Client: The target is Nitrogen regulatory protein: MSQITQLLPLENIILDLDASSKKRVFEHVGLLFENYLGIARSTVFDSLFAREKLGSTGLGQGVAIPHGRIKGLKDATGAFLRLAAPVPFDSPDGKPVSLLFVLLVPEVATEQHLQILSELAQHFSDRACREALSSAIDSNTVRQIFADGT

The starting minibinder is: SEEEEERREELREKIEILKQAIDNGLIWVSDLIKETKSNERKRQKIQSYARMARKILRIISKIEEELNQ

Here is the predicted structure of the unmutated complex.
């Protein structure tokens, strides 16, 4: 079983999200995690933006892995977002982002968090995976794509 | 051939994404090291992960050089 699917409940998968900017994307993410975990949306937003200010979490080729540490969080938790239209993200290749995996982790980072980032990057590095995620018809298909790539 | 060029471009995409992911991980680790100064055992473990990540990045850079000839 892929550790990515363990981090990715179906309700944390949003397809074709209508957001016009990085800020708007992180606002939607804040609301998503507030609804799922009960954490104040501003805490989620501020953590993601604080990390983003250190350098874009865009990887190139339209994908990003925004991440942040959350005080009080027990276990790492993820969300997958596909945007209805690509959004500027200051990615290293200058391309806008349409596929995001947002990763929230406990304040005390571990080797596991680096392993999660590595696994996500391997998935996103595969063109076939990016194409499958872009065309996925539902949330179950998204979870299957992450489960199959390992 | 057109197929070979597409495979090389696909490999370039993969390398670029993996390099950037490693750079993101190093930023994350640097932030964490600052926050764990009072726990030497944990700080040393985190630094070990950072050294491993830098070694992997050097290997990827060598592969990228060969790809671009």
């Amino acid at each position: 079983m892929s550790q990515i699917t363990q981090l990715l409940p179906l309700e944390n998968i949003i397809l074709d999200l209508d957001a016009s900017s990085k800020k708007r994307v992180f606002e939607h993410v804040g609301l998503l995690f507030e609804n799922y975990l009960g954490i104040a949306r501003s805490t989620v937003f501020d953590s993601l933006f604080a990390r983003e200010k250190l350098g874009s979490t865009g990887l190139g080729q339209g994908v990003a892995i925004p991440h942040g540490r959350i005080k009080g969080l027990k276990d790492a938790t993820g969300a997958f977002l596909r945007l209805a239209a690509p959004v500027p993200f200051d990615s290293p290749d200058g391309k806008p982002v349409s596929l995001l995996f947002v990763l929230l982790v406990p304040e005390v980072a571990t080797e596991q968090h680096l392993q999660i980032l590595s696994e996500l990057a391997q998935h996103f590095s595969d063109r076939a995976c990016r194409e499958a995620l872009s065309s996925a018809i539902d949330s179950n298909t998204v979870r299957q794509i992450f489960a199959d790539g390992t | 051939s057109e197929e070979e060029e597409e495979r090389r471009e696909e490999l370039r995409e993969k390398i670029e994404i993996l390099k950037q992911a490693i750079d993101n991980g190093l930023i994350w680790v640097s932030d964490l090291i600052k926050e764990t100064k009072s726990n030497e055992r944990k700080r040393q473990k985190i630094q070990s992960y950072a050294r491993m990540a830098r070694k992997i990045l050097r290997i990827i850079s060598k592969i990228e050089e060969e790809l671009n000839q």

Consultant: All structures and binding outcomes here come from prediction rather than measurement.

Client: The first round changes the binder's E to N at position 13 and L to G at position 18. Is that favourable or unfavourable for binding?

Consultant: Unfavourable, in the prediction. N13 hydrogen-bonds to target Q61 but gives up E13's salt bridges to target R127 and R130. G18 loses L18's packing against target A121 and S125, and glycine also tends to destabilise helices. Either change could be responsible. The starting design remains the parent, the best so far.

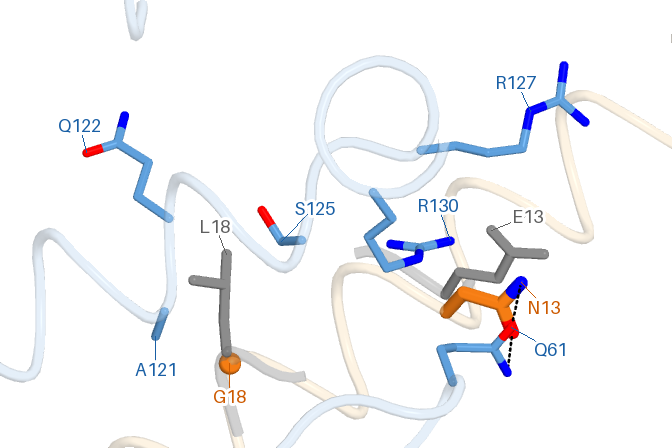
E to N at position 13 and L to G at position 18 near target Q61, A121 and R127, with old side chains gray, new ones orange and target residues blue. Dashes in these pictures mark polar contacts in a single prediction; the text counts only contacts that most of the models share.

Client: Is binding lost with Q to F at position 20 and W to L at position 28?

Consultant: Yes, predicted binding declines sharply, and the binder cannot be placed reliably. In the parent, Q20 rests against target L59 and P92, while W28 covers target H67, L103, V105 and H113. Leucine may be too small for that surface, though F20 could also be at fault. Neither is kept.

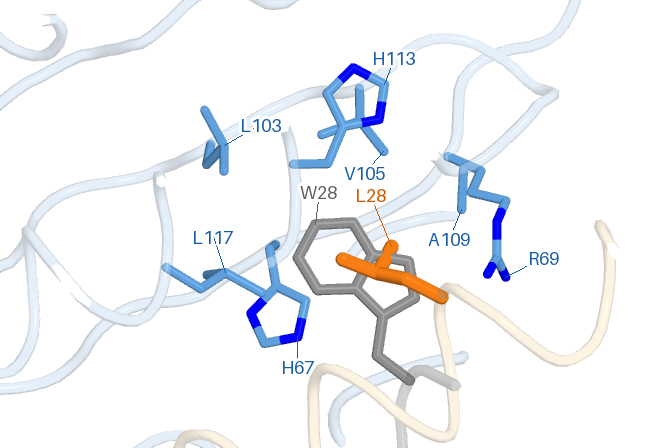
W to L at position 28, with target H67, L103, V105 and H113.

Client: What consequence do E to S at position 10 and E to R at position 13 have?

Consultant: Modelled binding becomes much weaker, with no dependable arrangement of the complex. E10 originally lies against target R127, and E13 pairs with target R127 and R130. Removing these acids and bringing another arginine to that positive patch plausibly turns attraction into repulsion. The parent stays.

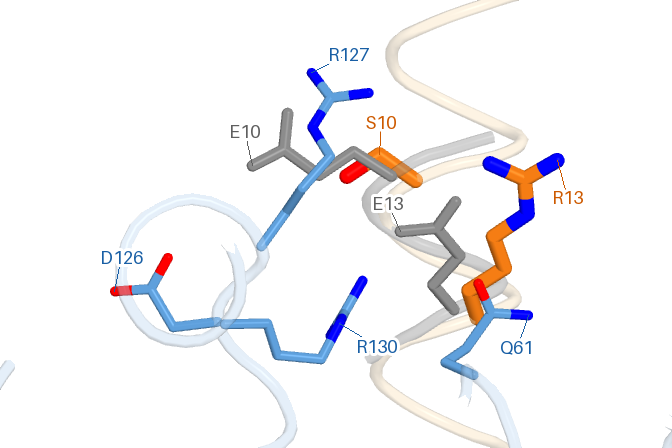
E to S at position 10 and E to R at position 13, beside target D126, R127 and R130.

Client: True or false: with E to Y at position 13 and E to F at position 35, the variant binds less tightly than the parent.

Consultant: True, it is predicted to bind far less tightly, and its placement is uncertain. Tyrosine cannot reproduce E13's salt bridges. E35 only grazes target R69, making position 13 the likelier cause, although the pair leaves that open. Both are dropped.

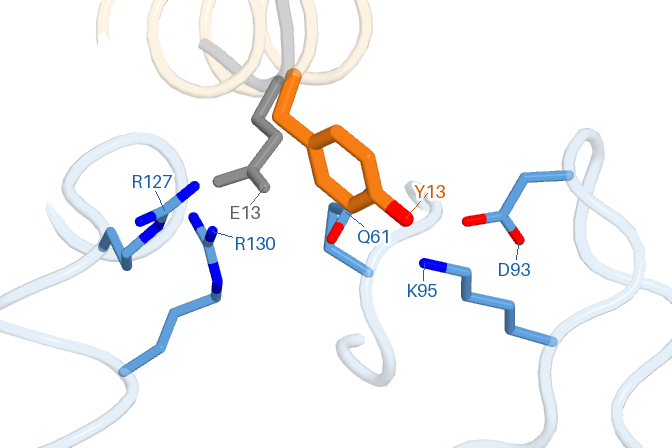
E to Y at position 13, overlaid on the parent's pose near target Q61, R127 and R130.

Client: Do E to D at position 16 and L to I at position 18 make this a better binder?

Consultant: No, its computed binding is about the same, so the parent stands. Either acid at position 16 makes only glancing contact, and I18 meets target A121 and S125 as leucine does. Both changes preserve the local chemistry, which probably explains the tolerance.

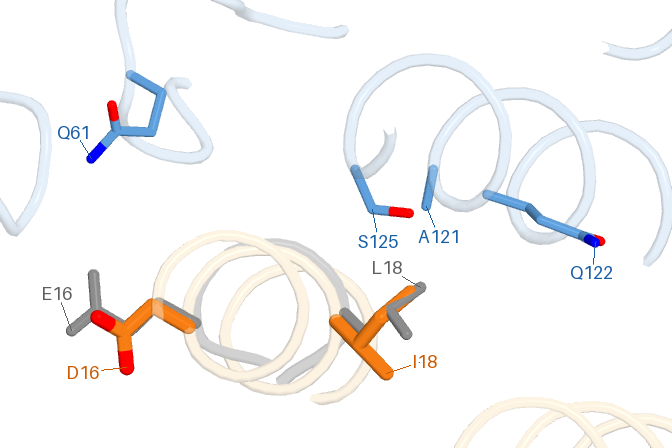
E to D at position 16 and L to I at position 18, with target Q61, A121 and S125.

Client: Are E to H at position 13 and N to H at position 24 favourable or unfavourable?

Consultant: Strongly favourable for predicted binding, and this becomes the parent. N24 hydrogen-bonds to target R51 and touches target H67; H24 instead bonds to the backbone of target S56 and lies against target T57 and L59. A polar ring may suit that loop by combining hydrogen bonding with packing. H13 bonds to target Q61 but lacks E13's salt bridges. On the binder's second helix, S48 gains a hydrogen bond to target E111, and M52 reaches target L117. This round alone cannot divide the credit.

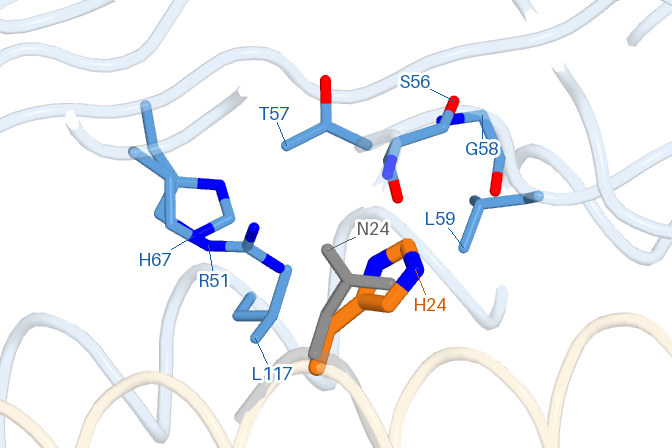
N to H at position 24, among target R51, S56, T57, L59 and H67.

Client: Is binding lost with H to Y at position 24 and I to L at position 56?

Consultant: Yes, expected binding falls steeply, leaving no trustworthy model of the complex. The longer tyrosine may be unable to match H24's bond to the target S56 backbone, while leucine's different branching could disturb I56's fit against target S118. The parent is retained.

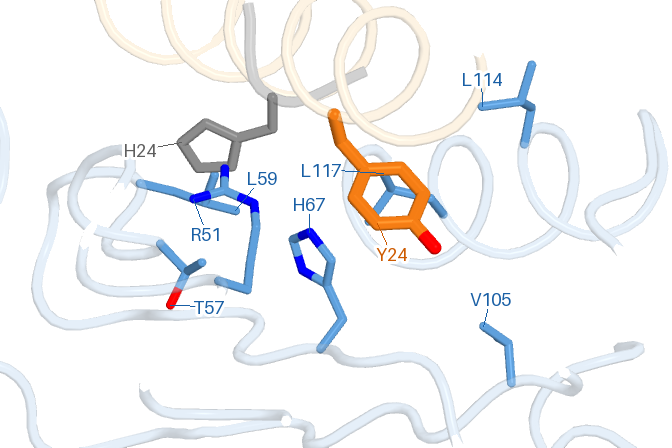
H to Y at position 24, near target R51, T57, L59 and H67.

Client: What happens to binding with H to N at position 24 and L to H at position 32?

Consultant: It is predicted to become much weaker, so neither carries forward. N24 returns to target R51 and H67, leaving the S56 loop, and binder S48 loses target E111. H32 adds hydrogen bonds to target R69 and the A109 backbone, where L32 offers only packing. This supports a contribution from H24, though H32 may carry its own cost.

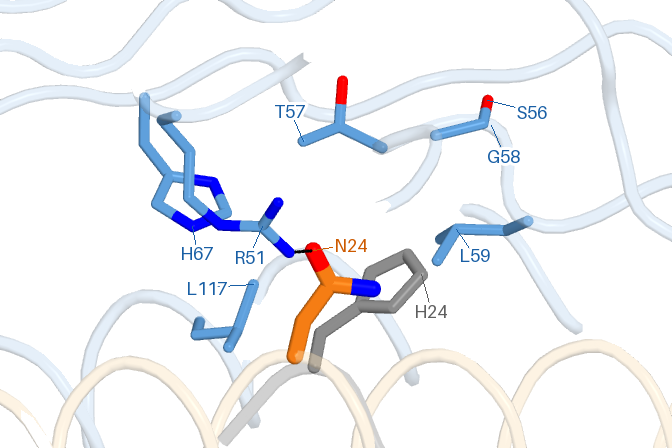
H to N at position 24, with target R51, S56, T57 and H67.

Client: True or false: H to E at position 13 with M to F at position 52 binds less tightly than the parent.

Consultant: False; it is modelled to bind more tightly and becomes the parent. E13 recovers its salt bridges to target R127 and R130, while binder E6 pairs with target R127 and binder K14 with target D126. F52 touches target L114, L117 and S118, just as methionine does, but its rigid ring may fill that largely hydrophobic helix face better. Either change, or both, could supply the gain.

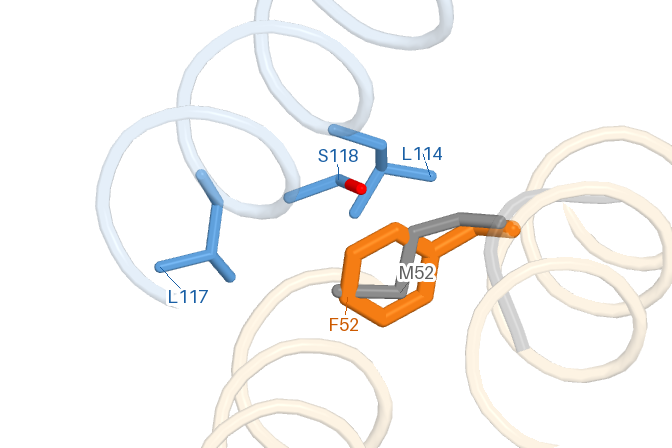
M to F at position 52, against target L114, L117 and S118.

Client: Do E to W at position 13 and L to Q at position 18 improve the binder?

Consultant: No, they make it a far worse one in the prediction, and are discarded. W13 leans on target Q61 and D93 without replacing the salt bridges. Polar Q18 merely brushes target A121, Q122 and S125, where leucine packs. Charge pairing and hydrophobic contact seem to suffer together.

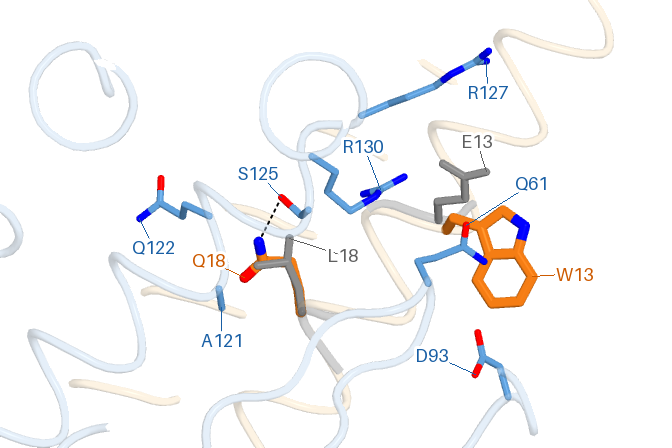
E to W at position 13 and L to Q at position 18, near target Q61, D93, A121 and S125.

Client: Would you call Q to N at position 20 with S to A at position 48 favourable or unfavourable?

Consultant: Neither; the predicted effect looks neutral, and the parent stays. N20 keeps contact with target L59 and P92 and adds a hydrogen bond to the L59 backbone. A48 trades serine's hydrogen bond to target E111 for simple packing. The effects may be small, or they may cancel.

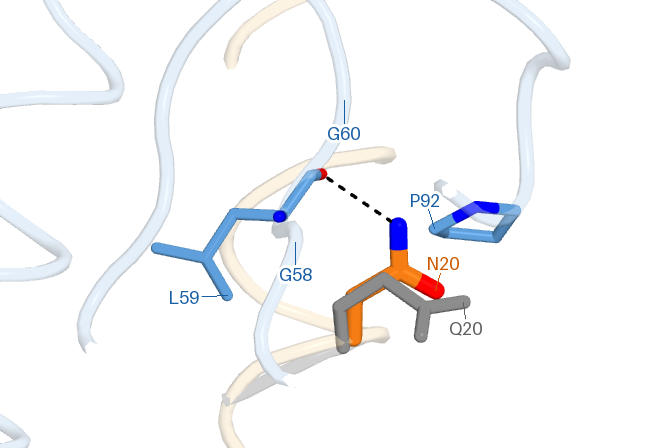
Q to N at position 20, beside target L59 and P92.

Client: Is binding lost with H to S at position 24 and D to L at position 31?

Consultant: No, computed binding is preserved, though the parent is not replaced. S24 leaves the target's S56 loop and hydrogen-bonds to target R51, while binder W28 gains contact with target R51 and G68. L31 still touches target L54 but loses D31's salt bridge to target R69. In this combination, neither H24 nor that bridge appears essential.

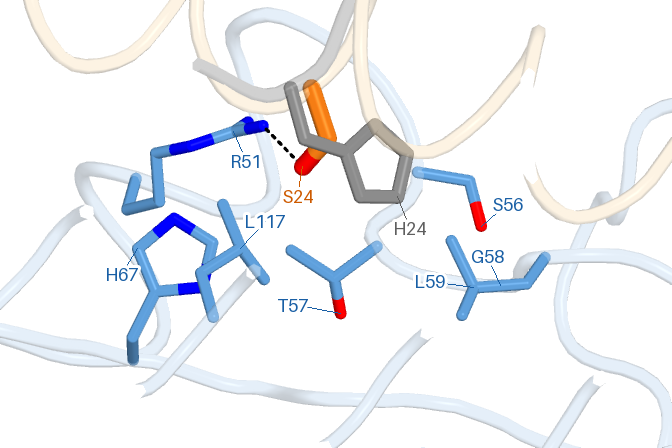
H to S at position 24, with target R51, S56 and T57.

Client: How do H to W at position 24 and L to E at position 32 affect binding?

Consultant: Predicted binding becomes weaker, so both are set aside. W24 spreads across target T57, L59, I65, H67 and L117 but lacks the bond to the S56 backbone. E32 stays against target R69 and bonds to target T110, while binder E35 loses its salt bridge to that arginine. The broader contact apparently fails to repay the losses.

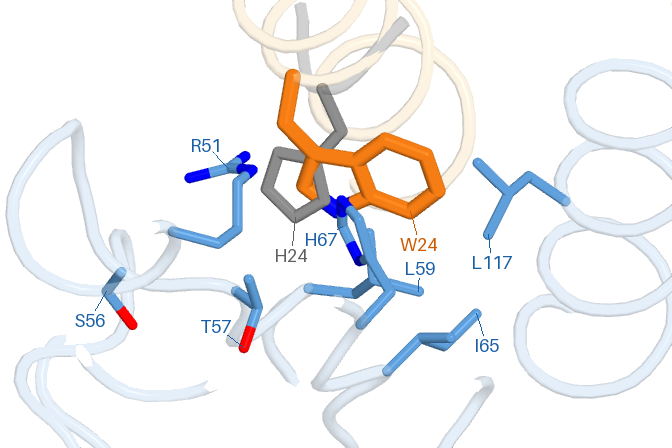
H to W at position 24, among target T57, L59, I65, H67 and L117.

Client: True or false: V to Y at position 29 with L to E at position 32 binds less tightly than the parent.

Consultant: True, modelled binding is weaker, and the parent holds. Y29 keeps valine's contact with target L114 and adds a bond to the target T110 backbone. E32 forms a salt bridge with target R69, but binder D31 loses both that arginine and target L54. The neighbouring acids may compete, although the contacts do not clearly explain the decline.

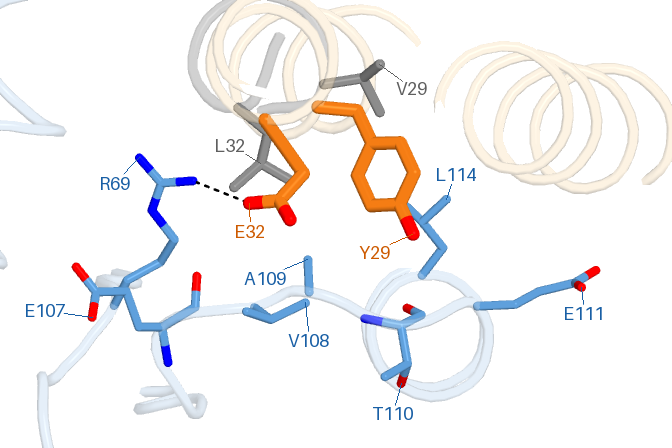
V to Y at position 29 and L to E at position 32, near target R69, A109, T110 and L114.

Client: Do E to Y at position 6 and F to L at position 52 make a better binder?

Consultant: No, a much worse one by prediction, so neither is kept. Y6 replaces a salt bridge to target R127 with a hydrogen bond and packing. L52 has no lasting contact with the target, whereas phenylalanine and methionine both reach target L114, L117 and S118. Leucine may be too short, though Y6 could share the blame.

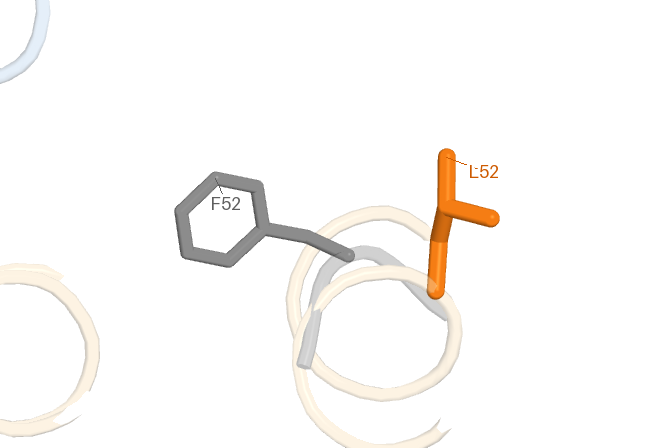
F to L at position 52, with the parent binder overlaid on the new pose.

Client: Are E to W at position 13 and I to N at position 17 favourable or unfavourable?

Consultant: Highly unfavourable in the prediction, which finds no convincing way to seat the binder. The parent's I17 nestles among target L59, Q61, F124 and S125. Asparagine probably suits that partly hydrophobic site poorly, and tryptophan removes the charge facing the target's arginines. The parent stays.

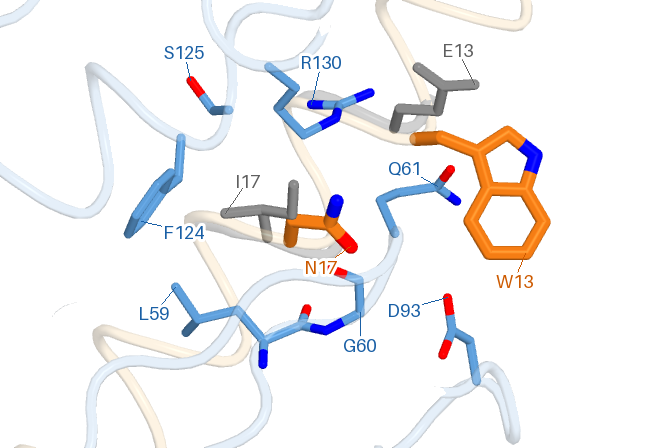
E to W at position 13 and I to N at position 17, overlaid on the parent's pose near target L59, Q61, F124 and R130.

Client: Is binding lost with E to G at position 10 and I to N at position 56?

Consultant: No, it is expected to hold about level, and the parent is unchanged. G10 gives up most contact with target R127 but also removes an acid near target D126, perhaps an even trade. N56 hydrogen-bonds to target S118, whose small polar side chain seems able to partner either asparagine or isoleucine.

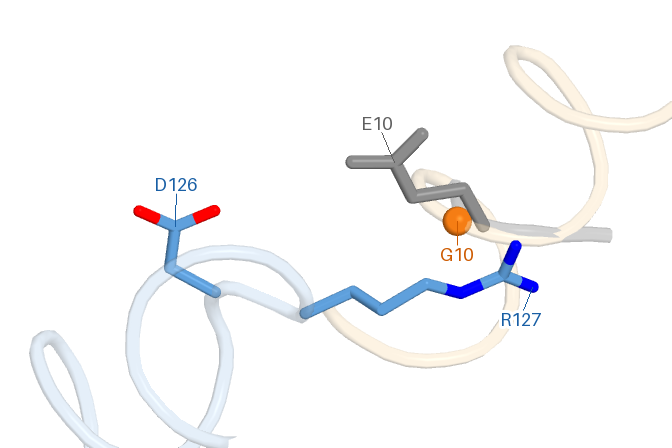
E to G at position 10, beside target D126 and R127.

Client: What consequence do K to W at position 45 and S to A at position 48 have?

Consultant: Essentially none for predicted binding, so they are not adopted. K45 touches target T110, and W45 extends that contact to target A109 and E111. A48 again rests on target E111 without a hydrogen bond. Binder L18 and I56 lose some packing, possibly offsetting any gain.

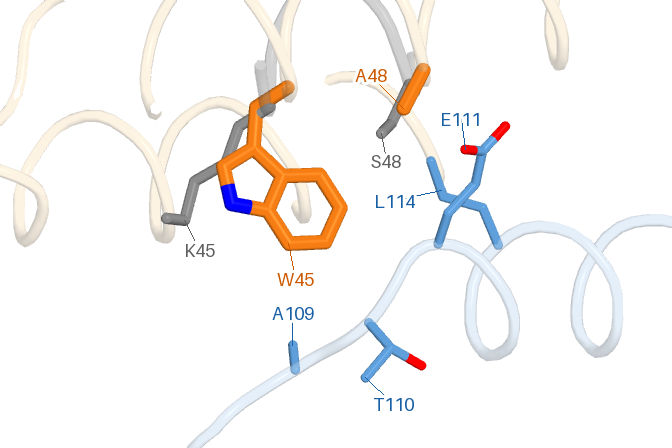
K to W at position 45 and S to A at position 48, with target A109, T110 and E111.

Client: Which design comes out best overall?

Consultant: The parent established in round nine: SEEEEERREELREKIEILKQAIDHGLIWVSDLIKETKSNERKRQKIQSYARFARKILRIISKIEEELNQ

It carries N to H at position 24 and M to F at position 52, with position 13 back at E. Its predicted binding is far better than the starting design's, and its interface is modelled with confidence.

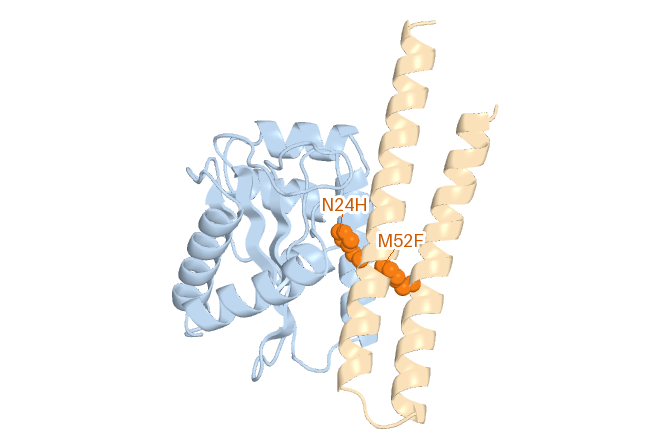
The whole final complex, with the target pale blue, the binder pale orange and the changed side chains, H24 and F52, as orange spheres.

Client: What does this target want from a binder?

Consultant: The predictions favour hydrophobic contacts along both binder helices, flanked by matching charges. On the first helix, that means I17 against target L59 and F124, leucine or isoleucine at position 18 against target A121 and S125, and the broad W28 ring over target H67 and V105. On the second, they favour a hydrophobic side chain with enough reach, such as F52, for target L114 and L117.

At position 24 they favour histidine bonding to the target S56 backbone, with serine a comparable option alongside L31. E6 and E13 complement the target's R127 and R130 patch, although H13 also appears in an improved design. Binder positions 16, 45 and 48 look tolerant of the changes tried.

The predictions discourage arginine or large aromatics at position 13, large aromatics at 24, polar replacements at 17, 18 and 32, glycine at 18, and leucine at 28 or 52. Because the changes come in pairs, each preference is an inference, and added contacts alone are no assurance of stronger predicted binding.